Scientist: The target is a bacterial addiction module toxin of the HicA family: MPKLPHLSGAAVVKALEKLGFVKVRQSGSHVIMRRGSKGCVVPMHGEVKVGTLAGLLRQADISPDEFIAVL

The starting antibody Fv, numbered sequentially along each chain, is: VH: QVQLVQSGAEVKKPGASVKVSCKASGYTFTKYLINWMRQAPGQGLEWMGWINPKGGFSKYADKFQGRVTFTLDTSISTAYMELSRLRSDDTAVYYCAREERDTVSLDYWGQGTLVTVSS VL: DVVMTQSPLSLPVTLGQPASISCRSSQSLGGRFGDTDLHWYLQKPGQSPQLLIYKVSNRASGVPDRFSGSGSGTDFTLKISRVEAEDVGVYYCMQTYSVTATFGQGTKLEIK

Folding the sequences together gives this model.
């Protein structure tokens, strides 16, 4: 299982955009990202904890490998 | 009006490469992914992959990984598909199509490009 | 990869009669927002494919209301209430839920 890096919320959003996700809404410190029926909520912190990143990738049904490939 | 116009038919020998172009018009090119498909004579549609025109990241079907490359020229709103080390079973009509942002369906298709690989 | 299986692969139909095409996926296509990334395309003879139905049940622009889609999870159906001559062609389901999209094998509809 590949290790997920420590990333800012903005970096997570950019990586998801490379995978074809779009920002649908920003609510304060969170951004809602969607691609078709898939989606997740990205906290816009300076550093998103690895456990939080793993969780949002599961919400979006994106494997760690798929995510790491766009970094 | 959205339109995707592909380059003309190609005849290639085994071992060669082919590069098919797909020129987009009528929309903001960098906002929509371009998918590539092919269809061998008398056969079904086969998905080859997509490219995100914003930044150029590509995803390829496993079958084509290592033989296909998607590229872009955003200044002329054009996507390219290059398939290398051609063999006779690569004979097919190749299609580009725009991926709609919200539905992720392929809402506009190019006219197709016949690539014939024969010795 | 998600495998998409269509049935029947050949569908001869009498003009004016209904037609039904099945599409099955090897895994669920349901997303967290309650919609499903399953689409239908028609390829008429000698033409490029065209979008017919998106997200299971939504008709694309200009598609007649005799076409309808339904289904959930892994089982999806395209129905034509009254087949017309212009409906001849090959119908494909496609999933775009995965990062790697896949098509069904196609169902050839022809008038008998």
């Amino acid at each position: 299982m590949p290790k997920l890096p420590h990333l800012s919320g903005a970096a997570v959003v950019k990586a998801l955009e490379k995978l074809g996700f779009v920002k649908v809404r920003q609510s304060g410190s969170h951004v809602i990202m969607r691609r078709g029926s898939k989606g997740c909520v990205v906290p816009m912190h300076g550093e998103v904890k690895v456990g939080t990143l793993a969780g949002l990738l599961r919400q979006a049904d994106i494997s760690p490998d798929e995510f790491i490939a766009v970094l | 009006q959205v339109q995707l116009v592909q380059s003309g038919a190609e005849v290639k020998k085994p071992g060669a490469s082919v590069k098919v172009s797909c020129k987009a018009s009528g929309y903001t090119f960098t906002k929509y992914l371009i998918n590539w498909m092919r269809q061998a004579p008398g056969q079904g549609l086969e998905w080859m992959g997509w490219i995100n025109p914003k930044g150029g990241f590509s995803k390829y079907a496993d079958k084509f990984q290592g033989r296909v490359t998607f590229t872009l020229d955003t200044s002329i709103s054009t996507a390219y598909m290059e398939l290398s080390r051609l063999r006779s079973d690569d004979t097919a009509v190749y299609y580009c199509a725009r991926e709609e942002r919200d539905t992720v369906s392929l809402d506009y298709w190019g006219q197709g490009t016949l690539v014939t690989v024969s010795s | 990869d998600v495998v998409m299986t269509q049935s029947p692969l050949s569908l001869p139909v009498t003009l004016g009669q209904p037609a039904s095409i099945s599409c099955r996926s090897s895994q669920s296509l349901g997303g967290r927002f309650g919609d499903t990334d399953l689409h239908w395309y028609l390829q008429k003879p000698g033409q490029s494919p065209q979008l017919l139905i998106y997200k299971v049940s939504n008709r694309a622009s200009g598609v007649p209301d005799r076409f309808s889609g339904s289904g959930s999870g892994t089982d999806f159906t395209l129905k034509i209430s009254r087949v017309e001559a212009e409906d001849v062609g090959v119908y494909y389901c496609m999933q775009t839920y995965s990062v790697t999209a896949t098509f069904g094998q196609g169902t050839k509809l022809e008038i008998k």

Colleague: All structures and binding outcomes here are computed predictions, not measurements.

Scientist: Which direction does predicted binding move with F to Y at heavy-chain position 57 and F to H at light-chain position 33?

Colleague: Downward, so the starting design remains the current lead. The antibody adopts a different pose. Heavy-chain F57 rests against target L19, A69 and V70, whereas the tyrosine lies against K23, V24 and R25. Light-chain F33 covers target R34, K38 and G39, but histidine only grazes D61. More polar rings may suit the original patches poorly, though neither mutation is tested alone.

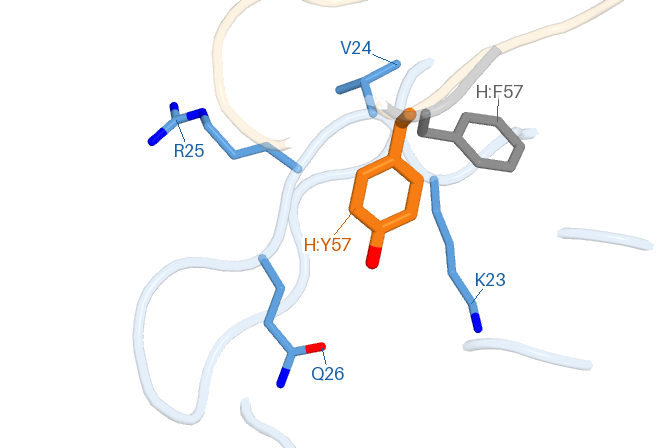
Heavy-chain F to Y at position 57, with the old binder overlaid on the new pose, showing the old side chain in gray, the new in orange and target K23 through Q26 in blue. Each close-up shows one of several predicted models, with close polar atoms joined by dashes; the description keeps to bonds found in a majority of the models.

Scientist: Would D to S at light-chain position 37 be a step backward?

Colleague: Yes, predicted binding worsens sharply. The aspartate sits against target G36 and S37 and hydrogen-bonds to the backbone and side chain of S37. With serine, no reliable pose emerges. A shorter, neutral group probably cannot hold that target loop in the same way.

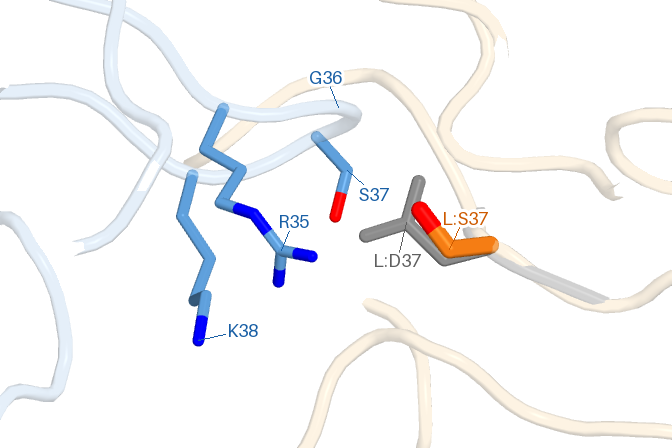
Light-chain D to S at position 37, overlaid on the earlier pose beside target R35 through K38.

Scientist: How does G to N at light-chain position 31 affect the thermodynamic favourability of binding?

Colleague: It is predicted to go down. Glycine brushes target S37, while asparagine finds no lasting contact. Heavy-chain F57 gains packing against target K18, but light-chain R32 loses its backbone-to-backbone hydrogen bond with target S37. Glycine may permit a loop shape that other residues resist.

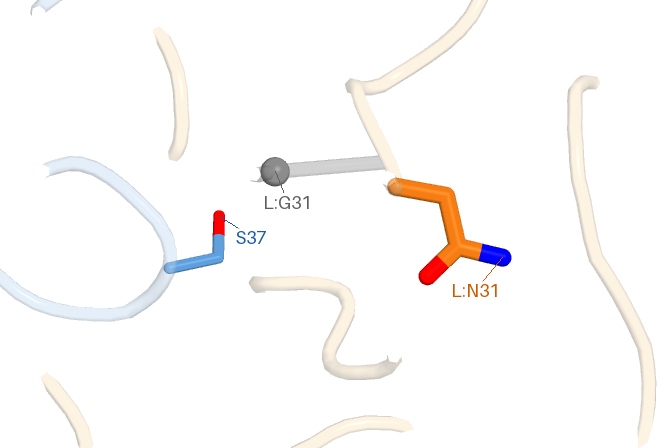
Light-chain G to N at position 31, near target S37.

Scientist: Claim: the mutant with V to W at heavy-chain position 104 binds better than the current lead. Agree or disagree?

Colleague: Disagree; it is predicted to bind far worse. Valine, in heavy-chain CDR3, nestles against target R35 and G36. The tryptophan mutant cannot be placed with confidence, which suggests that its large ring does not fit there.

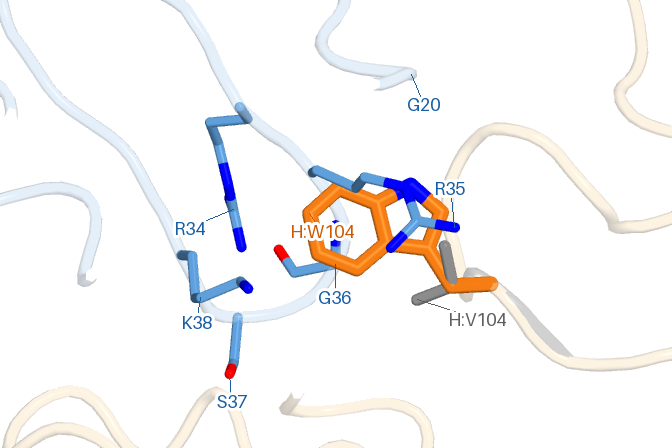
Heavy-chain V to W at position 104, overlaid on the earlier pose beside target G20 and R34 through K38.

Scientist: Does N to Q at heavy-chain position 52 push affinity up or down?

Colleague: Down, in the prediction. Asparagine hydrogen-bonds to the backbone of target E17 and K18, while glutamine keeps only the bond to E17. The amide is the same, so the extra methylene probably spoils its alignment.

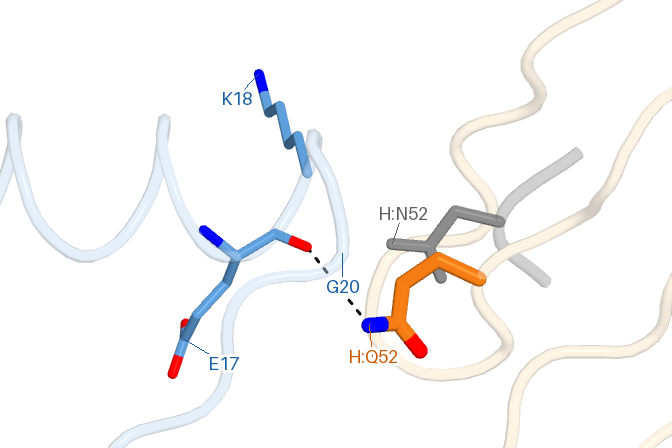
Heavy-chain N to Q at position 52, with target E17, K18 and G20.

Scientist: Which way does binding move with D to L at heavy-chain position 102?

Colleague: Upward, as modelled, and this mutant becomes the current lead. Aspartate hardly reaches target G36. Leucine packs against target V22, and its backbone hydrogen-bonds to that of G36. Heavy-chain R101 also settles against target V22, and light-chain R32 gains a hydrogen bond to the target Q59 backbone. A nonpolar side chain plausibly suits the target's valine better than a carboxylate does.

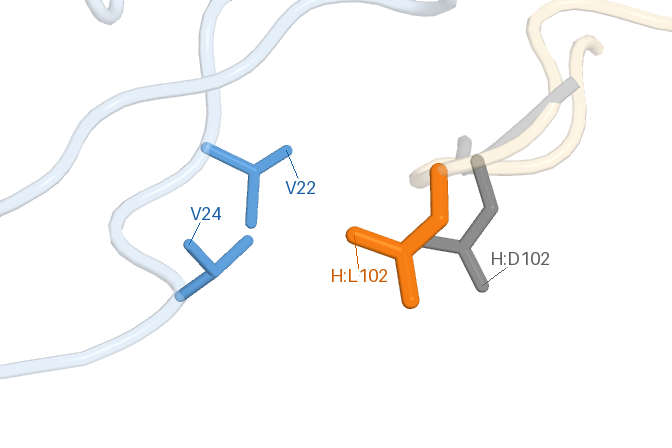
Heavy-chain D to L at position 102, with target V22 and V24.

Scientist: Would R to A at light-chain position 32 set the binder back?

Colleague: No, the prediction is more like standing still, and the current lead keeps arginine. That residue lies against target Q59 and hydrogen-bonds to its backbone, whereas alanine merely skims target S37. The Q59 contacts apparently add little, perhaps because ordering a long, flexible side chain has its own cost.

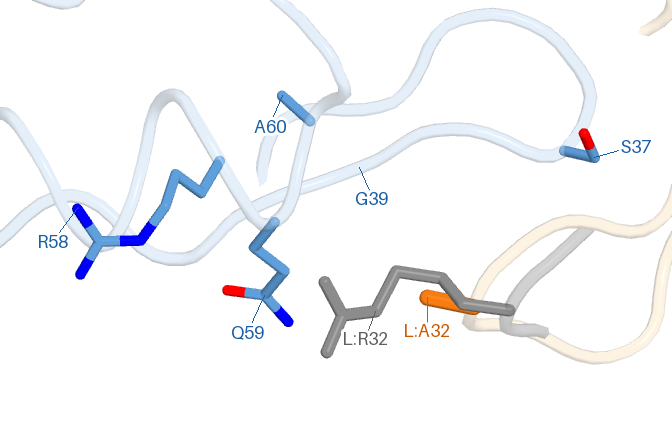
Light-chain R to A at position 32, with target S37, G39 and R58 through A60.

Scientist: How is the favourability of binding affected by G to E at position 31 and F to Y at position 33, both light-chain mutations?

Colleague: It is predicted to fall steeply. The glycine lightly touches target S37 and the phenylalanine covers target R34, K38 and G39, but the mutant has no dependable pose. Lost loop flexibility, the new charge or the added hydroxyl could each be responsible.

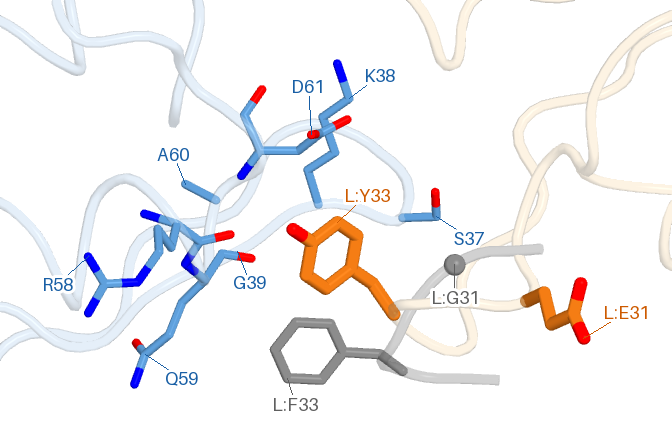
Light-chain G to E at position 31 and F to Y at position 33, overlaid on the earlier pose near target S37 through G39 and R58 through D61.

Scientist: Claim: D to R at light-chain position 37 improves on the current lead. Agree or disagree?

Colleague: Disagree; computed binding is much worse. Aspartate's hydrogen bonds to target S37 give way to an uncertain pose. Arginine is long and would bring positive charge near target R35 and K38. Since serine also fares badly, this site seems to need aspartate's particular size and chemistry.

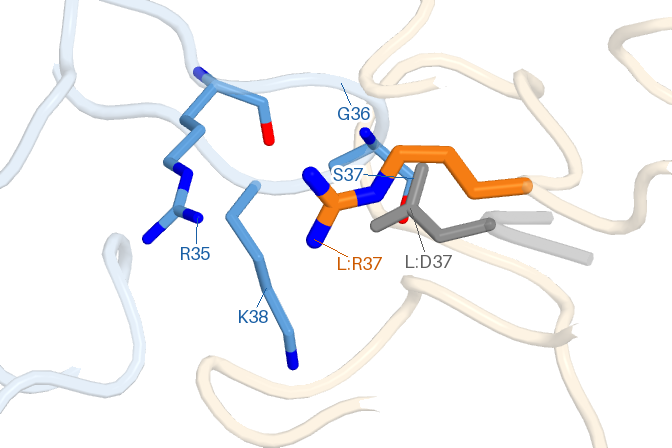
Light-chain D to R at position 37, with target R35 through K38.

Scientist: In your view, does V to G at heavy-chain position 104 raise or lower affinity?

Colleague: It lowers predicted affinity greatly. Glycine removes the side chain that leans on target R35, and no convincing pose remains. It may leave a cavity or loosen the loop. Together with tryptophan, this points to a space that needs filling but has limited room.

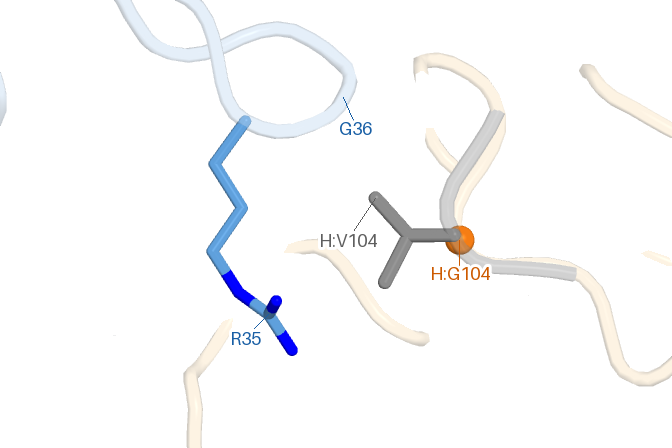
Heavy-chain V to G at position 104, overlaid on the earlier pose beside target R35 and G36.

Scientist: Where does binding go with V to I at heavy-chain position 104 and V to I at light-chain position 56?

Colleague: Far downward, by prediction. Heavy-chain I104 keeps valine's contact with target R35 and adds G36, while light-chain position 56 has no stable target contact before or after. Elsewhere, heavy-chain L33 loses target G20, and light-chain R32 lets go of target Q59. These changes don't readily explain so large a drop, and neither mutation can be singled out.

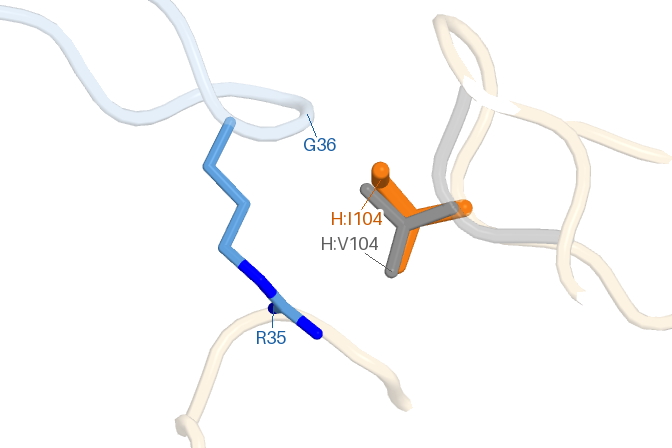
Heavy-chain V to I at position 104, with target R35 and G36.

Scientist: Would T to L at heavy-chain position 103 plus F to Q at light-chain position 33 be a step backward?

Colleague: Yes, a large one in modelled binding. The threonine only grazes target G36, while the phenylalanine lies across target R34, K38 and G39. The mutant yields no trustworthy pose. Losing the aromatic face is a plausible cause, but leucine could also disturb heavy-chain CDR3.

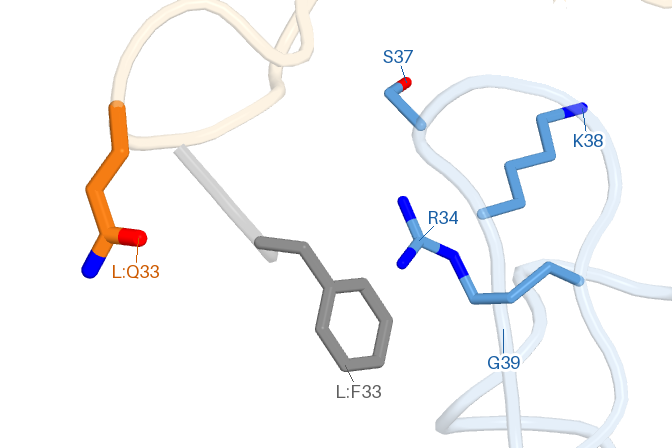
Light-chain F to Q at position 33, overlaid on the earlier pose with target R34 and S37 through G39.

Scientist: What happens to binding favourability with light-chain D to N at position 35 and light-chain Y to E at position 97?

Colleague: It is expected to decline. Asparagine gives up aspartate's salt bridge with target R34 and scarcely touches S37. Glutamate still packs against target K38, but trades tyrosine's backbone hydrogen bond to K38 for a bond to S37. Light-chain F33 gains backbone hydrogen bonds to target R34 and S37, and heavy-chain V104 meets target G36, while light-chain R32 loses its bond to target Q59. The lost salt bridge or aromatic ring may outweigh the gains.

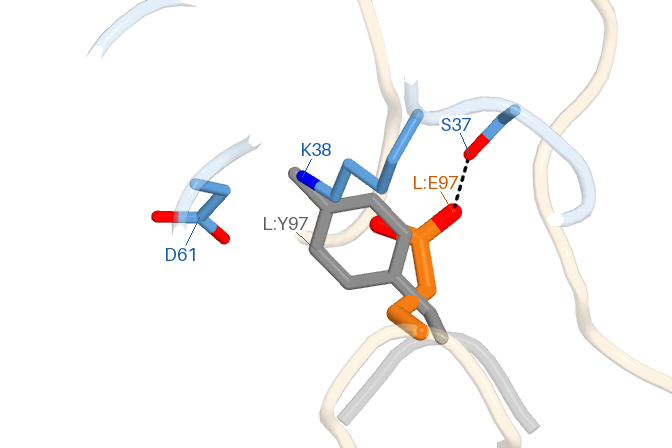
Light-chain Y to E at position 97, with target S37, K38 and D61.

Scientist: Claim: the mutant with V to R at light-chain position 99 beats the current lead. Agree or disagree?

Colleague: Agree, it is predicted to bind better and becomes the current lead. Valine only brushes target K38 and E66. Arginine forms salt bridges with target D61 and E66, hydrogen-bonds to the D61 backbone and lies against S63 and E66. Heavy-chain K59 also pairs with target E66, and heavy-chain V104 gains target G36, although light-chain R32 leaves target Q59. A long, positive side chain appears well matched to this acidic patch.

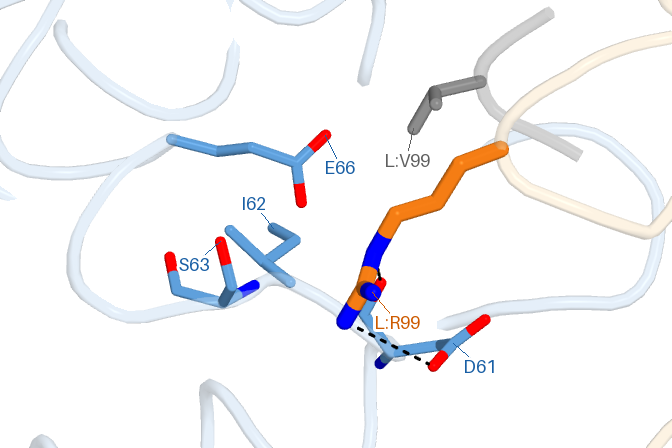
Light-chain V to R at position 99, with target D61, I62, S63 and E66.

Scientist: Would you say G to I at light-chain position 31 pushes affinity up or down?

Colleague: Down, as computed. Isoleucine replaces glycine's faint touch on target S37 with no persistent contact. Light-chain R32 regains its bond to target Q59, but heavy-chain V104 and light-chain K55 both lose target G36. Polar and nonpolar replacements each hurt, supporting the idea that glycine's backbone freedom matters.

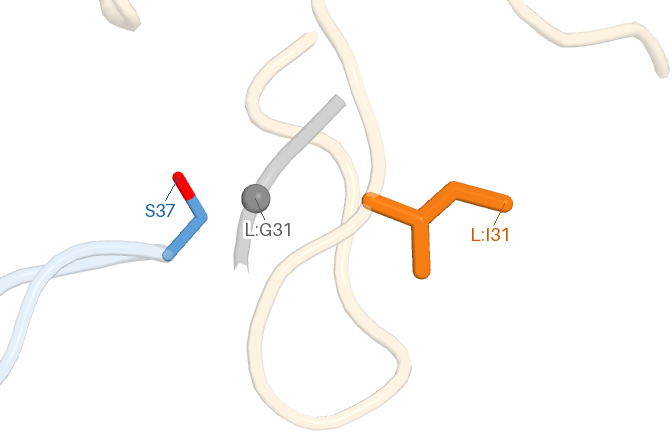
Light-chain G to I at position 31, near target S37.

Scientist: Which direction does binding move with R to K at heavy-chain position 101?

Colleague: Nowhere; predicted binding stays flat, and arginine is retained. Both residues rest against target V22, probably through the hydrocarbon stem that each provides.

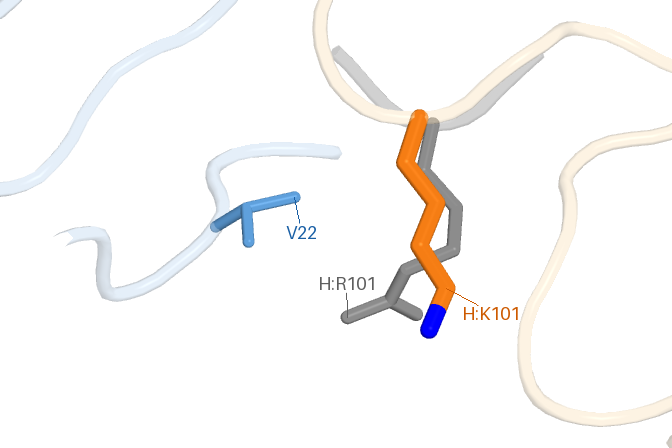
Heavy-chain R to K at position 101, beside target V22.

Scientist: Would heavy-chain K to N at position 54 with heavy-chain V to I at position 104 be a step backward?

Colleague: No, a predicted step forward, and both enter the current lead. The contacts don't explain why. Asparagine gives up lysine's salt bridge with target E17 and only skims E17 and K18. Isoleucine meets target R35 and G36 as valine does, and heavy-chain L102 loses its backbone bond with target G36. The same isoleucine appears in a much poorer mutant earlier, so the accompanying mutation or the background probably matters.

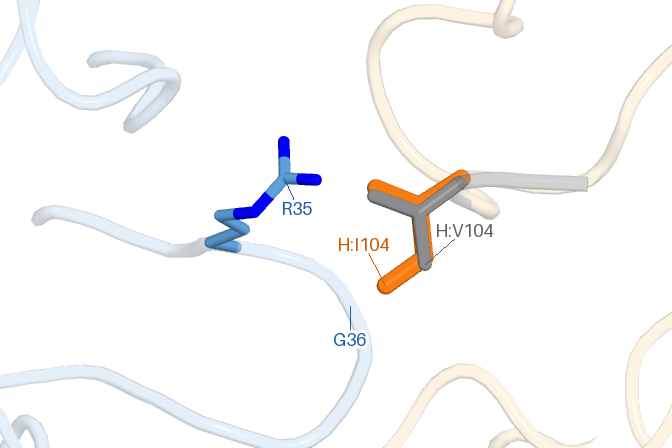
Heavy-chain V to I at position 104, beside target R35 and G36.

Scientist: How does binding favourability respond to light-chain G to T at position 31 and light-chain F to S at position 33?

Colleague: It goes down in the prediction, and the pose shifts. Threonine grazes target D61 where glycine brushes S37. Serine makes a backbone hydrogen bond to target D61, in place of phenylalanine's packing across R34, K38 and G39. Losing either the ring or the glycine may unseat the loop.

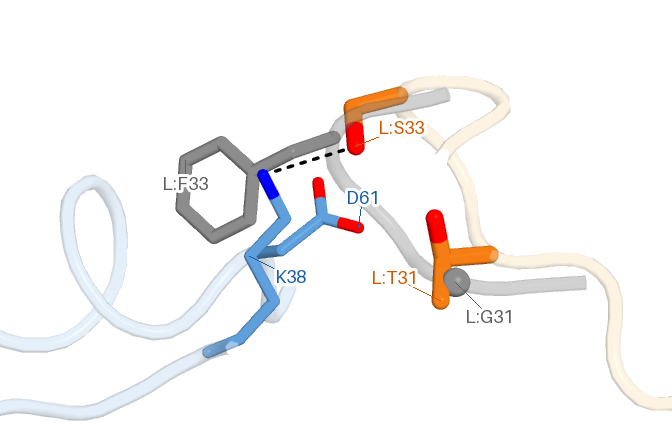
Light-chain G to T at position 31 and F to S at position 33, with the old binder overlaid on the new pose near target K38 and D61.

Scientist: Which design is best overall?

Colleague: The one with heavy-chain K to N at position 54, D to L at position 102 and V to I at position 104, plus light-chain V to R at position 99. It has a confidently modelled interface and is predicted to bind far better than the start: VH: QVQLVQSGAEVKKPGASVKVSCKASGYTFTKYLINWMRQAPGQGLEWMGWINPNGGFSKYADKFQGRVTFTLDTSISTAYMELSRLRSDDTAVYYCAREERLTISLDYWGQGTLVTVSS VL: DVVMTQSPLSLPVTLGQPASISCRSSQSLGGRFGDTDLHWYLQKPGQSPQLLIYKVSNRASGVPDRFSGSGSGTDFTLKISRVEAEDVGVYYCMQTYSRTATFGQGTKLEIK

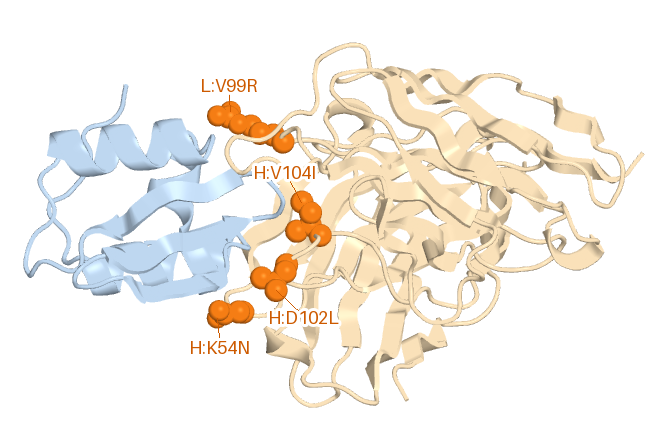
The final complex, with the target pale blue, the binder pale orange and side chains that differ from the start as orange spheres.

Scientist: What does this target want from a binder?

Colleague: The predictions favour a close fit around target R34 through G39. That means aspartate at light-chain position 37 to hydrogen-bond with target S37, and a medium, branched nonpolar residue at heavy-chain position 104: valine or, in some settings, isoleucine. Heavy-chain E99 and light-chain D35 supply acids for target R35 and R34, while light-chain F33 and Y97 supply aromatic packing, though none of these is tested alone.

Around that core, they favour leucine at heavy-chain position 102 for target V22, arginine at light-chain position 99 for target D61 and E66, and the short amide of heavy-chain N52 for the target backbone at E17 and K18. Heavy-chain F57 covers target L19 and V70. Light-chain position 32 tolerates alanine, and heavy-chain position 101 tolerates lysine.

The predictions argue against replacing light-chain G31 or D37, lengthening heavy-chain N52, or putting glycine or tryptophan at heavy-chain position 104. More tentatively, they also disfavour making light-chain F33 more polar.